User: The target is a T9SS type A sorting domain-containing protein from Mangrovimonas sp., possibly just one domain of it, and the binder is a nanobody.

Target sequence: MKIKCYYQNQELTVSSQNTITAIHIYDLNGKVFYAIEPKKNNLTISLIDFNMASSVYIVKVQTQQGNFYKKFFVDKRFN

Starting nanobody: EVQLVESGGGVVQPGGSLRLSCVASRIIFSYHSFAWYRQTPGNQRDWLATIQIDGSTQYADSVKGRFTVSRDNAKNTVYLQMNSLRPEDTALYYCRDANYGYWGQGTLVTVSS

This is the structural model for those sequences.
Amino acid sequence: MKIKCYYQNQELTVSSQNTITAIHIYDLNGKVFYAIEPKKNNLTISLIDFNMASSVYIVKVQTQQGNFYKKFFVDKRFN
Amino acid sequence: EVQLVESGGGVVQPGGSLRLSCVASRIIFSYHSFAWYRQTPGNQRDWLATIQIDGSTQYADSVKGRFTVSRDNAKNTVYLQMNSLRPEDTALYYCRDANYGYWGQGTLVTVSS
Repeated sequence: MKIKCYYQNQELTVSSQNTITAIHIYDLNGKVFYAIEPKKNNLTISLIDFNMASSVYIVKVQTQQGNFYKKFFVDKRFN
Repeated sequence: EVQLVESGGGVVQPGGSLRLSCVASRIIFSYHSFAWYRQTPGNQRDWLATIQIDGSTQYADSVKGRFTVSRDNAKNTVYLQMNSLRPEDTALYYCRDANYGYWGQGTLVTVSS
């Protein structure tokens, strides 16, 4: 199973061979601050409303075939 | 799809207070974060405040200390308490679902003597 995630311009793009049933985003303290329940294989989500600090974040991608975790970096200098 | 309805706008004198409401439907409200924006004619919408899923908040410098965003998950409602209002706060105020980016229709606030 292949999951692709990348972050650019205050957007997180996620693609999966299997239908994505949920996406959760966590900060380094384990706090979830973003959650959606799409029914899509590919989507781009906007995080502009969260005024995110420069840090590493974790995205959990839930599919019917399993859950996947990826790290991504936010750098406010380039947002 | 998300539905957002703002209310509570009106005319108020400088130094006064107003509380705006945004009722959300067709979502599991407790899983969503929300933002307030405002817009004056001819300008882009300006971000004011965000309230996250757990109730934590962020504010633009221009309103910090005067505006308070809150949520009531039992009523599917987000609030914006606006205190110490100034003429420059006159604008159309919008609620936005931060998870999906959907906008309400807005509620007008006019601050004038």

How does this design sit on the target?

Model: All structures and outcomes here are predictions from a structural model, plausible but not checked by experiment. Numbering is sequential along each chain, with no antibody scheme.

The nanobody covers a target strand, F33 to I36, and nearby loops. Target D49 makes a salt bridge with binder R96, hydrogen-bonds with binder Y37 and T50, and lies against binder A35 and A98. Target F50 touches binder S33, Q58 and A98. In CDR2, Q52, D54 and S56 make polar contacts with target K31, while N99 and Y100 of CDR3 follow the strand.

Each variant is compared with the template, meaning the best design so far.

User: What does T50N do? This CDR2 threonine rests on target D49 and hydrogen-bonds to its backbone.

Model: The variant ranks lower, so the template is unchanged. The model finds no reliable placement for it. Asparagine can also hydrogen-bond, so threonine's compact, branched shape may be what matters.

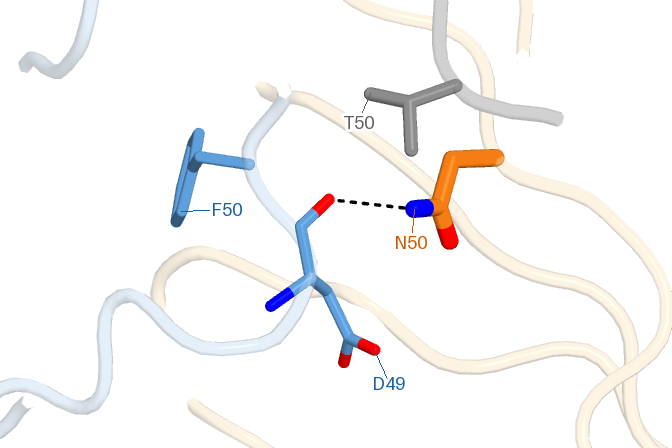
T50N beside target D49 and F50, with the old side chain gray, the new one orange and target residues blue. Each close-up shows one of several predicted models, with close polar atoms joined by dashes; some don't hold up in repeat predictions, and the text doesn't count them.

User: And Q52L, where the CDR2 glutamine hydrogen-bonds to target K31?

Model: Predicted affinity rises, and this becomes the template. Leucine gives up the hydrogen bond and settles against target F33 and F50, while binder Q58 moves its backbone hydrogen bond from target F50 to N51. Covering two aromatic rings is probably worth more than an exposed polar contact.

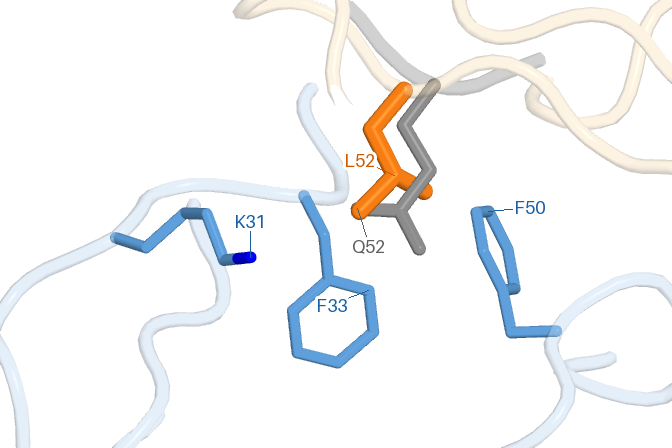
Q52L with target K31, F33 and F50.

User: What about S33A with N99Y? In the template, S33 of CDR1 touches target F50 and bonds to the backbone of F33. N99 makes backbone hydrogen bonds with target Y34 and A35.

Model: The pair is predicted to boost binding, and both are carried forward. Binder A33 still touches target F50. Y99 keeps the bond to Y34, gains one to the F33 backbone, and lies across target F33 through I36 and F50. Binder W47 also gains a bond to the target D49 backbone, and L52 reaches target K31. The ring's broad coverage is the likely reason, though this variant cannot separate the two substitutions.

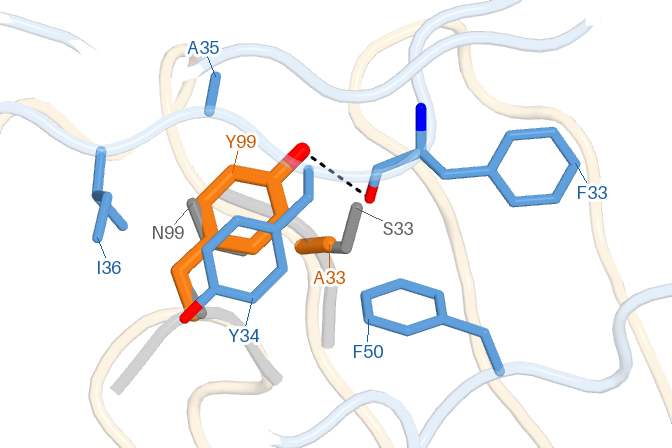
N99Y and S33A with target F33 to I36 and F50.

User: How does Y99M fare, replacing the ring that spans the strand and target F50?

Model: It ranks lower and is dropped. Methionine keeps the main-chain bond to target Y34 and touches Y34 and I36, but loses F33, A35 and F50. A flexible hydrophobic chain seems only a partial stand-in for a flat ring with a hydroxyl.

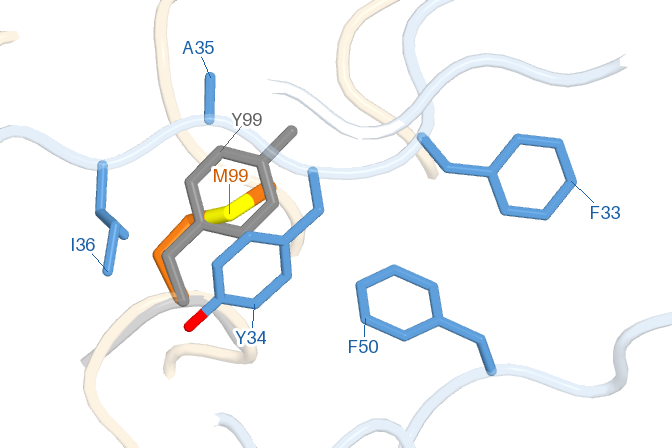
Y99M with target F33 to I36 and F50.

User: R96 in CDR3 lies against target D49 and forms a salt bridge with it. What happens with R96F?

Model: Predicted affinity falls sharply, so arginine stays. No dependable complex emerges. Phenylalanine would presumably cover the aspartate's negative charge while offering it no partner.

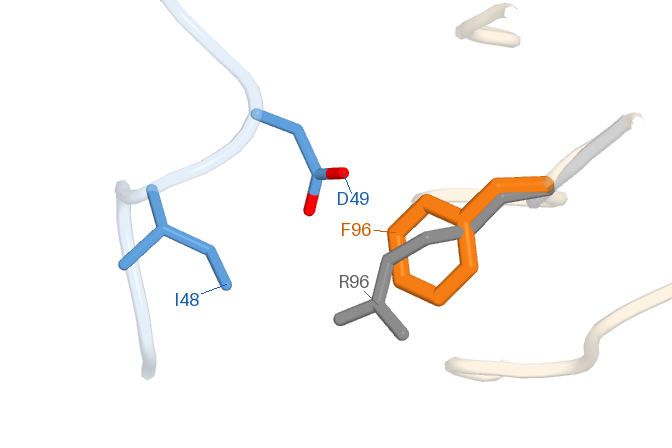
R96F, laid onto the template's pose, with target I48 and D49.

User: What of S30R with Y31K in CDR1? S30 has no lasting target contact, and Y31 only grazes target A35.

Model: Together they are predicted to be helpful, giving a new template. Binder K31 forms a salt bridge with target E37, while R30 still has no consistent partner. The new charge pair is the likelier cause, although neither substitution is tested alone.

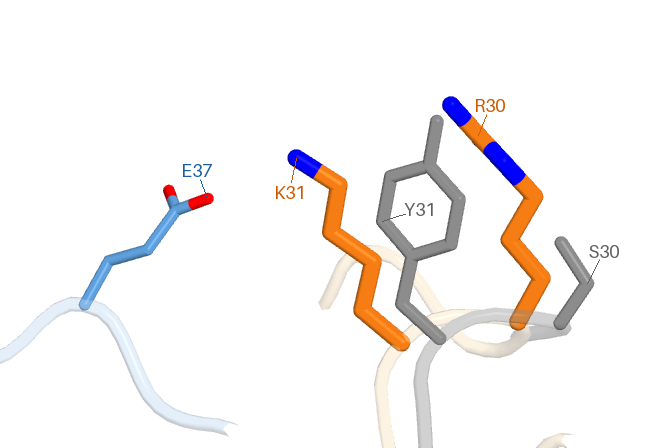
Y31K and S30R with target E37.

User: And T50M? The threonine now touches target F50 and still bonds to the D49 backbone.

Model: This variant ranks far lower and is set aside, with no trustworthy pose. Methionine lacks the hydroxyl and may be too long for the space.

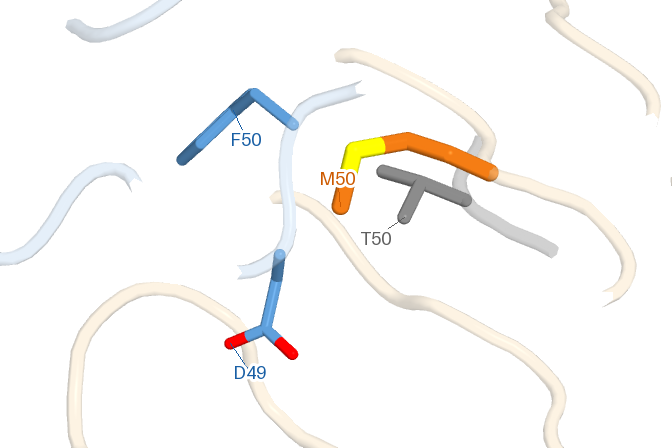
T50M with target D49 and F50.

User: How about A98L with Y100E in CDR3? A98 sits against target D49 and F50, and Y100 against I36.

Model: They are predicted to diminish binding greatly, and neither is kept. The model cannot place the variant with confidence. Leucine may crowd a tight spot, or glutamate may suit hydrophobic I36 and nearby acidic E37 poorly. Either could be responsible.

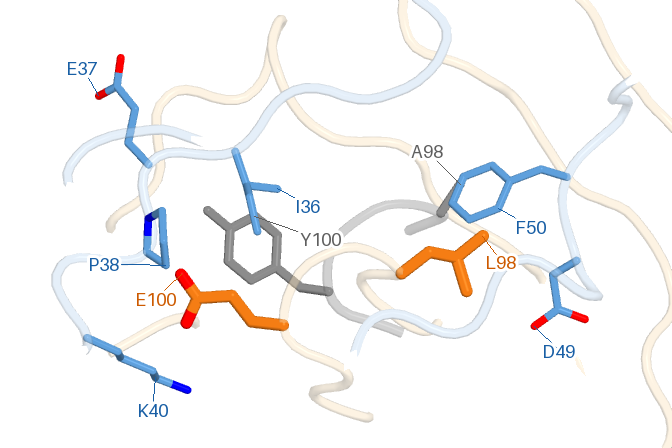
A98L and Y100E with target I36, E37, P38, K40, D49 and F50.

User: Y99N restores the starting residue. Tyrosine currently covers target F33 through I36 and F50, with backbone bonds to F33, Y34 and A35. What follows?

Model: Predicted affinity falls steeply, so tyrosine remains. Asparagine bonds to target Y34 and A35 but packs only against Y34, and binder I53 loses its contact with target V32. Since binder A33 is still present, this supports the view that tyrosine contributes much of the earlier pair's gain.

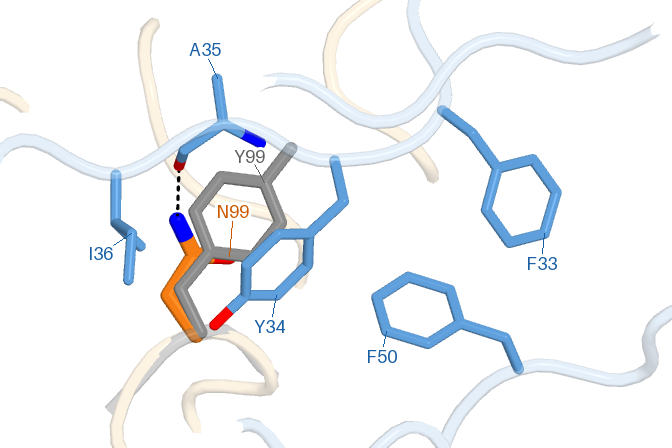
Y99N with target F33 to I36 and F50.

User: What does T50F do, putting a ring in place of the threonine that meets target D49 and F50?

Model: It is predicted to be very harmful and is rejected. No convincing pose appears. Despite the aromatic neighbor, there is probably too little room for a ring, which also cannot supply the hydroxyl's hydrogen bond.

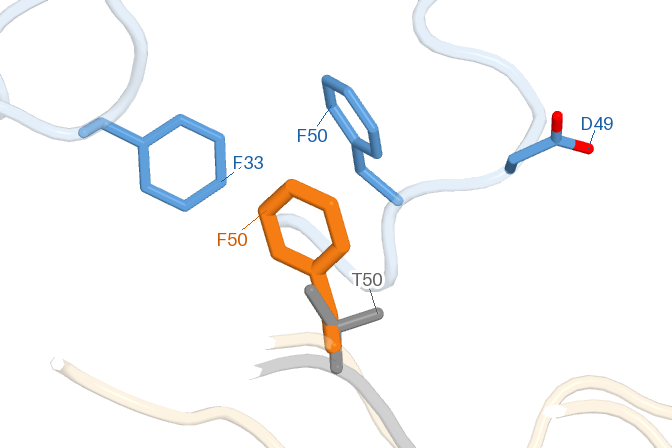
T50F with target F33, D49 and F50.

User: And D54I with Y99S? D54 in CDR2 now only brushes target K31, while Y99 spans the strand.

Model: The variant ranks much lower, leaving the template as it is. I54 packs against target K31, but S99 retains only the main-chain bond to Y34. Binder I53 shifts from target V32 to Y34 and A35, and Q58 loses its packing with target F50. The missing ring is the likely cause, and the effect of D54I alone is unknown.

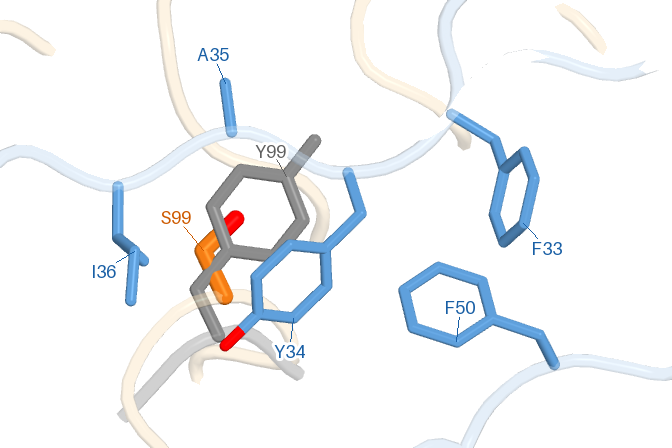
Y99S with target F33 to I36 and F50.

User: What about K31F with Y99N? Binder K31 pairs with target E37, and Y99 covers the strand and target F50.

Model: Predicted affinity falls a long way, and both are discarded. Binder F31 hardly reaches target A35, the salt bridge is gone, and N99 keeps only hydrogen bonds to Y34 and A35. Y99N alone is already very harmful in the predictions, so the cost of K31F cannot be singled out.

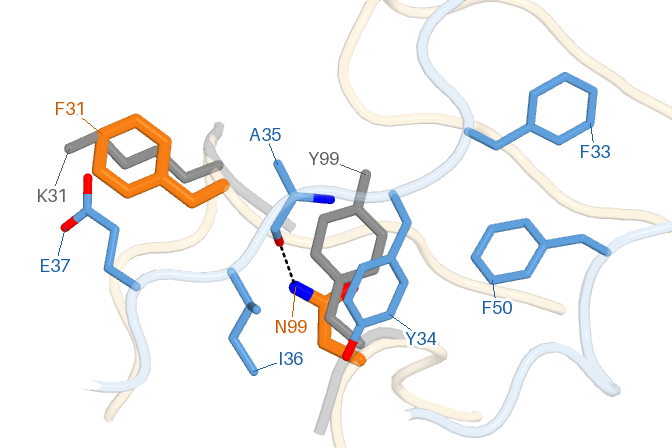
Y99N and K31F with target F33 to E37 and F50.

User: S56 in CDR2 makes only glancing contact with target K31. How does S56N do?

Model: It ranks lower, so serine stays. Asparagine skims the same lysine, and the contacts do not explain the difference.

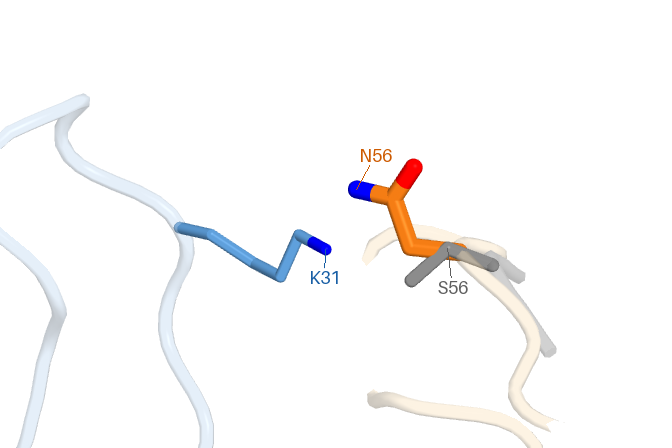
S56N with target K31.

User: And T50A with R96M? T50 bonds to the target D49 backbone and touches F50, while R96 pairs with D49's charge.

Model: This combination is predicted to diminish binding severely and is not adopted. Its placement is too uncertain to give contacts. Both substitutions remove a polar partner of D49, so either or both may account for the loss.

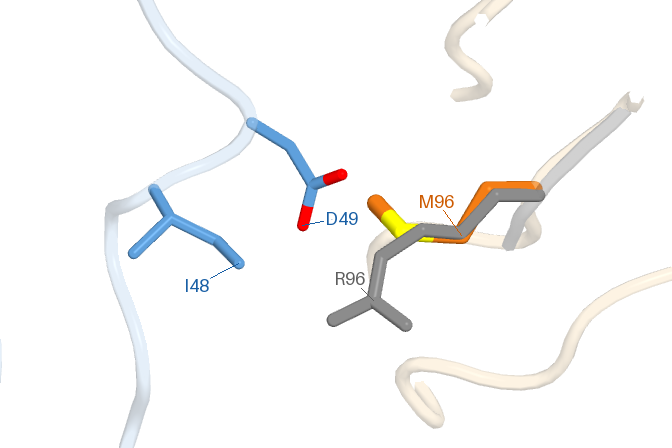
R96M, laid onto the template's pose, with target I48 and D49.

User: What happens with R96L and Y99A, at the salt bridge to target D49 and the ring on the strand?

Model: The variant ranks far below the template, which stands. There is no credible pose. Losing both the charge pair and the aromatic coverage plausibly explains this, though their shares are unknown.

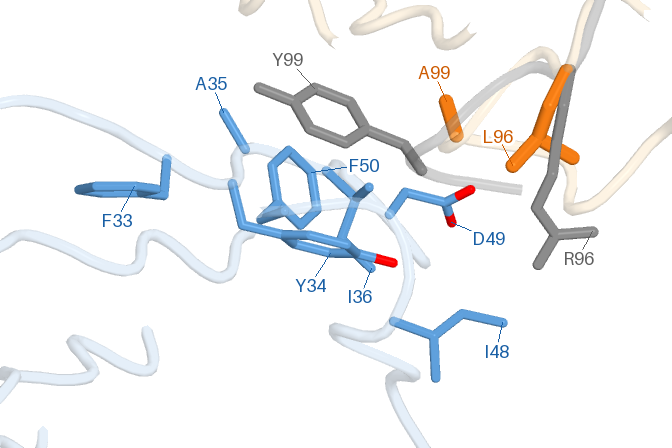
Y99A and R96L, laid onto the template's pose, with target F33 to I36 and I48 to F50.

User: How about S56R, a long positive side chain where serine just grazes target K31?

Model: Predicted affinity falls markedly, and serine is retained. Arginine gains a salt bridge to target D27 and a bond to the V32 backbone. However, binder L52 loses target K31, I53 loses V32, and Y99 loses its packing on F33. A larger residue here may nudge the binder out of its best fit, although asparagine shows no such lost contacts.

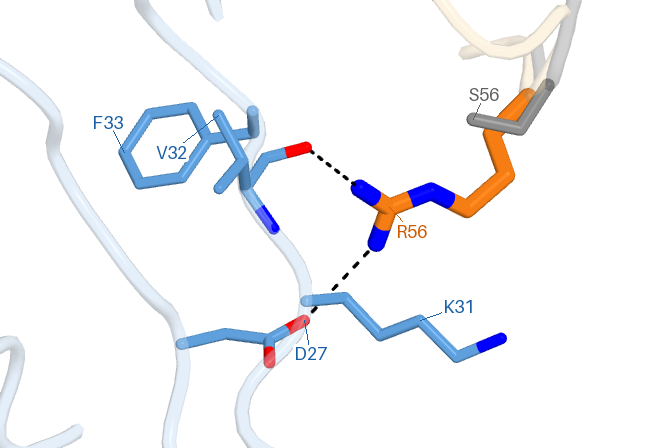
S56R with target D27, K31, V32 and F33.

User: And A33K with R96K? Binder A33 rests on target F50, and R96 forms the salt bridge with D49.

Model: The pair is predicted to be strongly harmful, so neither is carried forward. The model settles on no reliable arrangement. Lysine at 33 may crowd target F50, and at 96 it keeps the charge but lacks arginine's flat hydrogen-bonding group. Whether R96K alone is tolerated remains open.

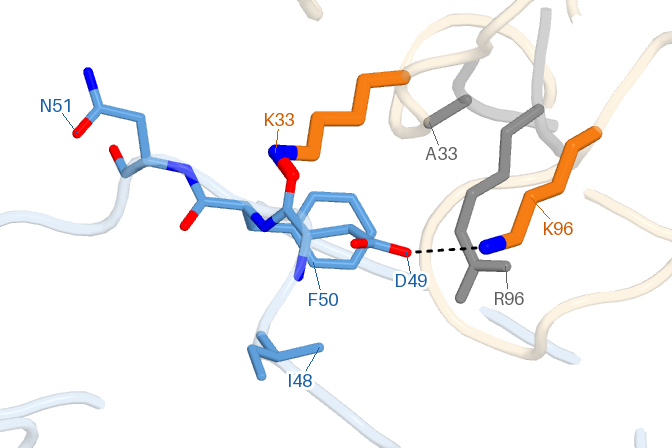
A33K and R96K with target I48 to N51.

User: What does Y99D do, with an acid replacing the ring over the strand and target F50?

Model: It ranks far lower and is left out. Aspartate contacts only target Y34. Binder Y100 gains a bond to the target E37 backbone, but I53 loses V32. A short, charged side chain probably leaves this largely hydrophobic patch poorly covered.

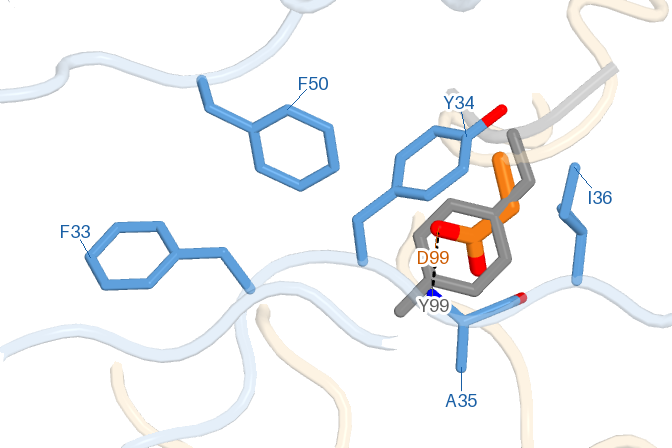
Y99D with target F33 to I36 and F50.

User: Which design is best overall?

Model: The template carrying S30R, Y31K, S33A, Q52L and N99Y. It ranks far higher than the start, and its predicted interface is moderately confident.

Final sequence: EVQLVESGGGVVQPGGSLRLSCVASRIIFRKHAFAWYRQTPGNQRDWLATILIDGSTQYADSVKGRFTVSRDNAKNTVYLQMNSLRPEDTALYYCRDAYYGYWGQGTLVTVSS

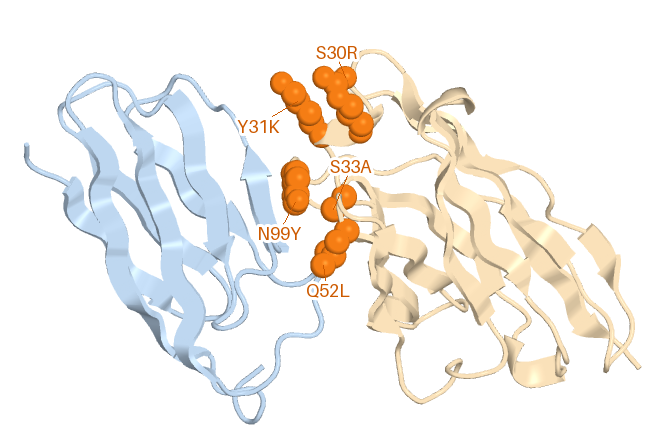
The final complex, with the target pale blue, the binder pale orange and side chains that differ from the start as orange spheres.

User: What does this target want from a binder?

Model: The predictions favor polar partners around target D49: arginine at binder position 96 for its charge and threonine at 50 for its backbone, supported by framework Y37 and W47.

They also favor hydrophobic coverage of the strand and target F50. Tyrosine at 99 does this best among the residues tried, with leucine at 52 alongside. Alanines at 33 and 98 and tyrosine at 100 fit the same surface, and lysine at 31 pairs with target E37, though the evidence for these comes only from combined substitutions.

The changes to avoid are replacing T50 or R96, giving up the ring at 99, and enlarging S56, even when that adds a salt bridge.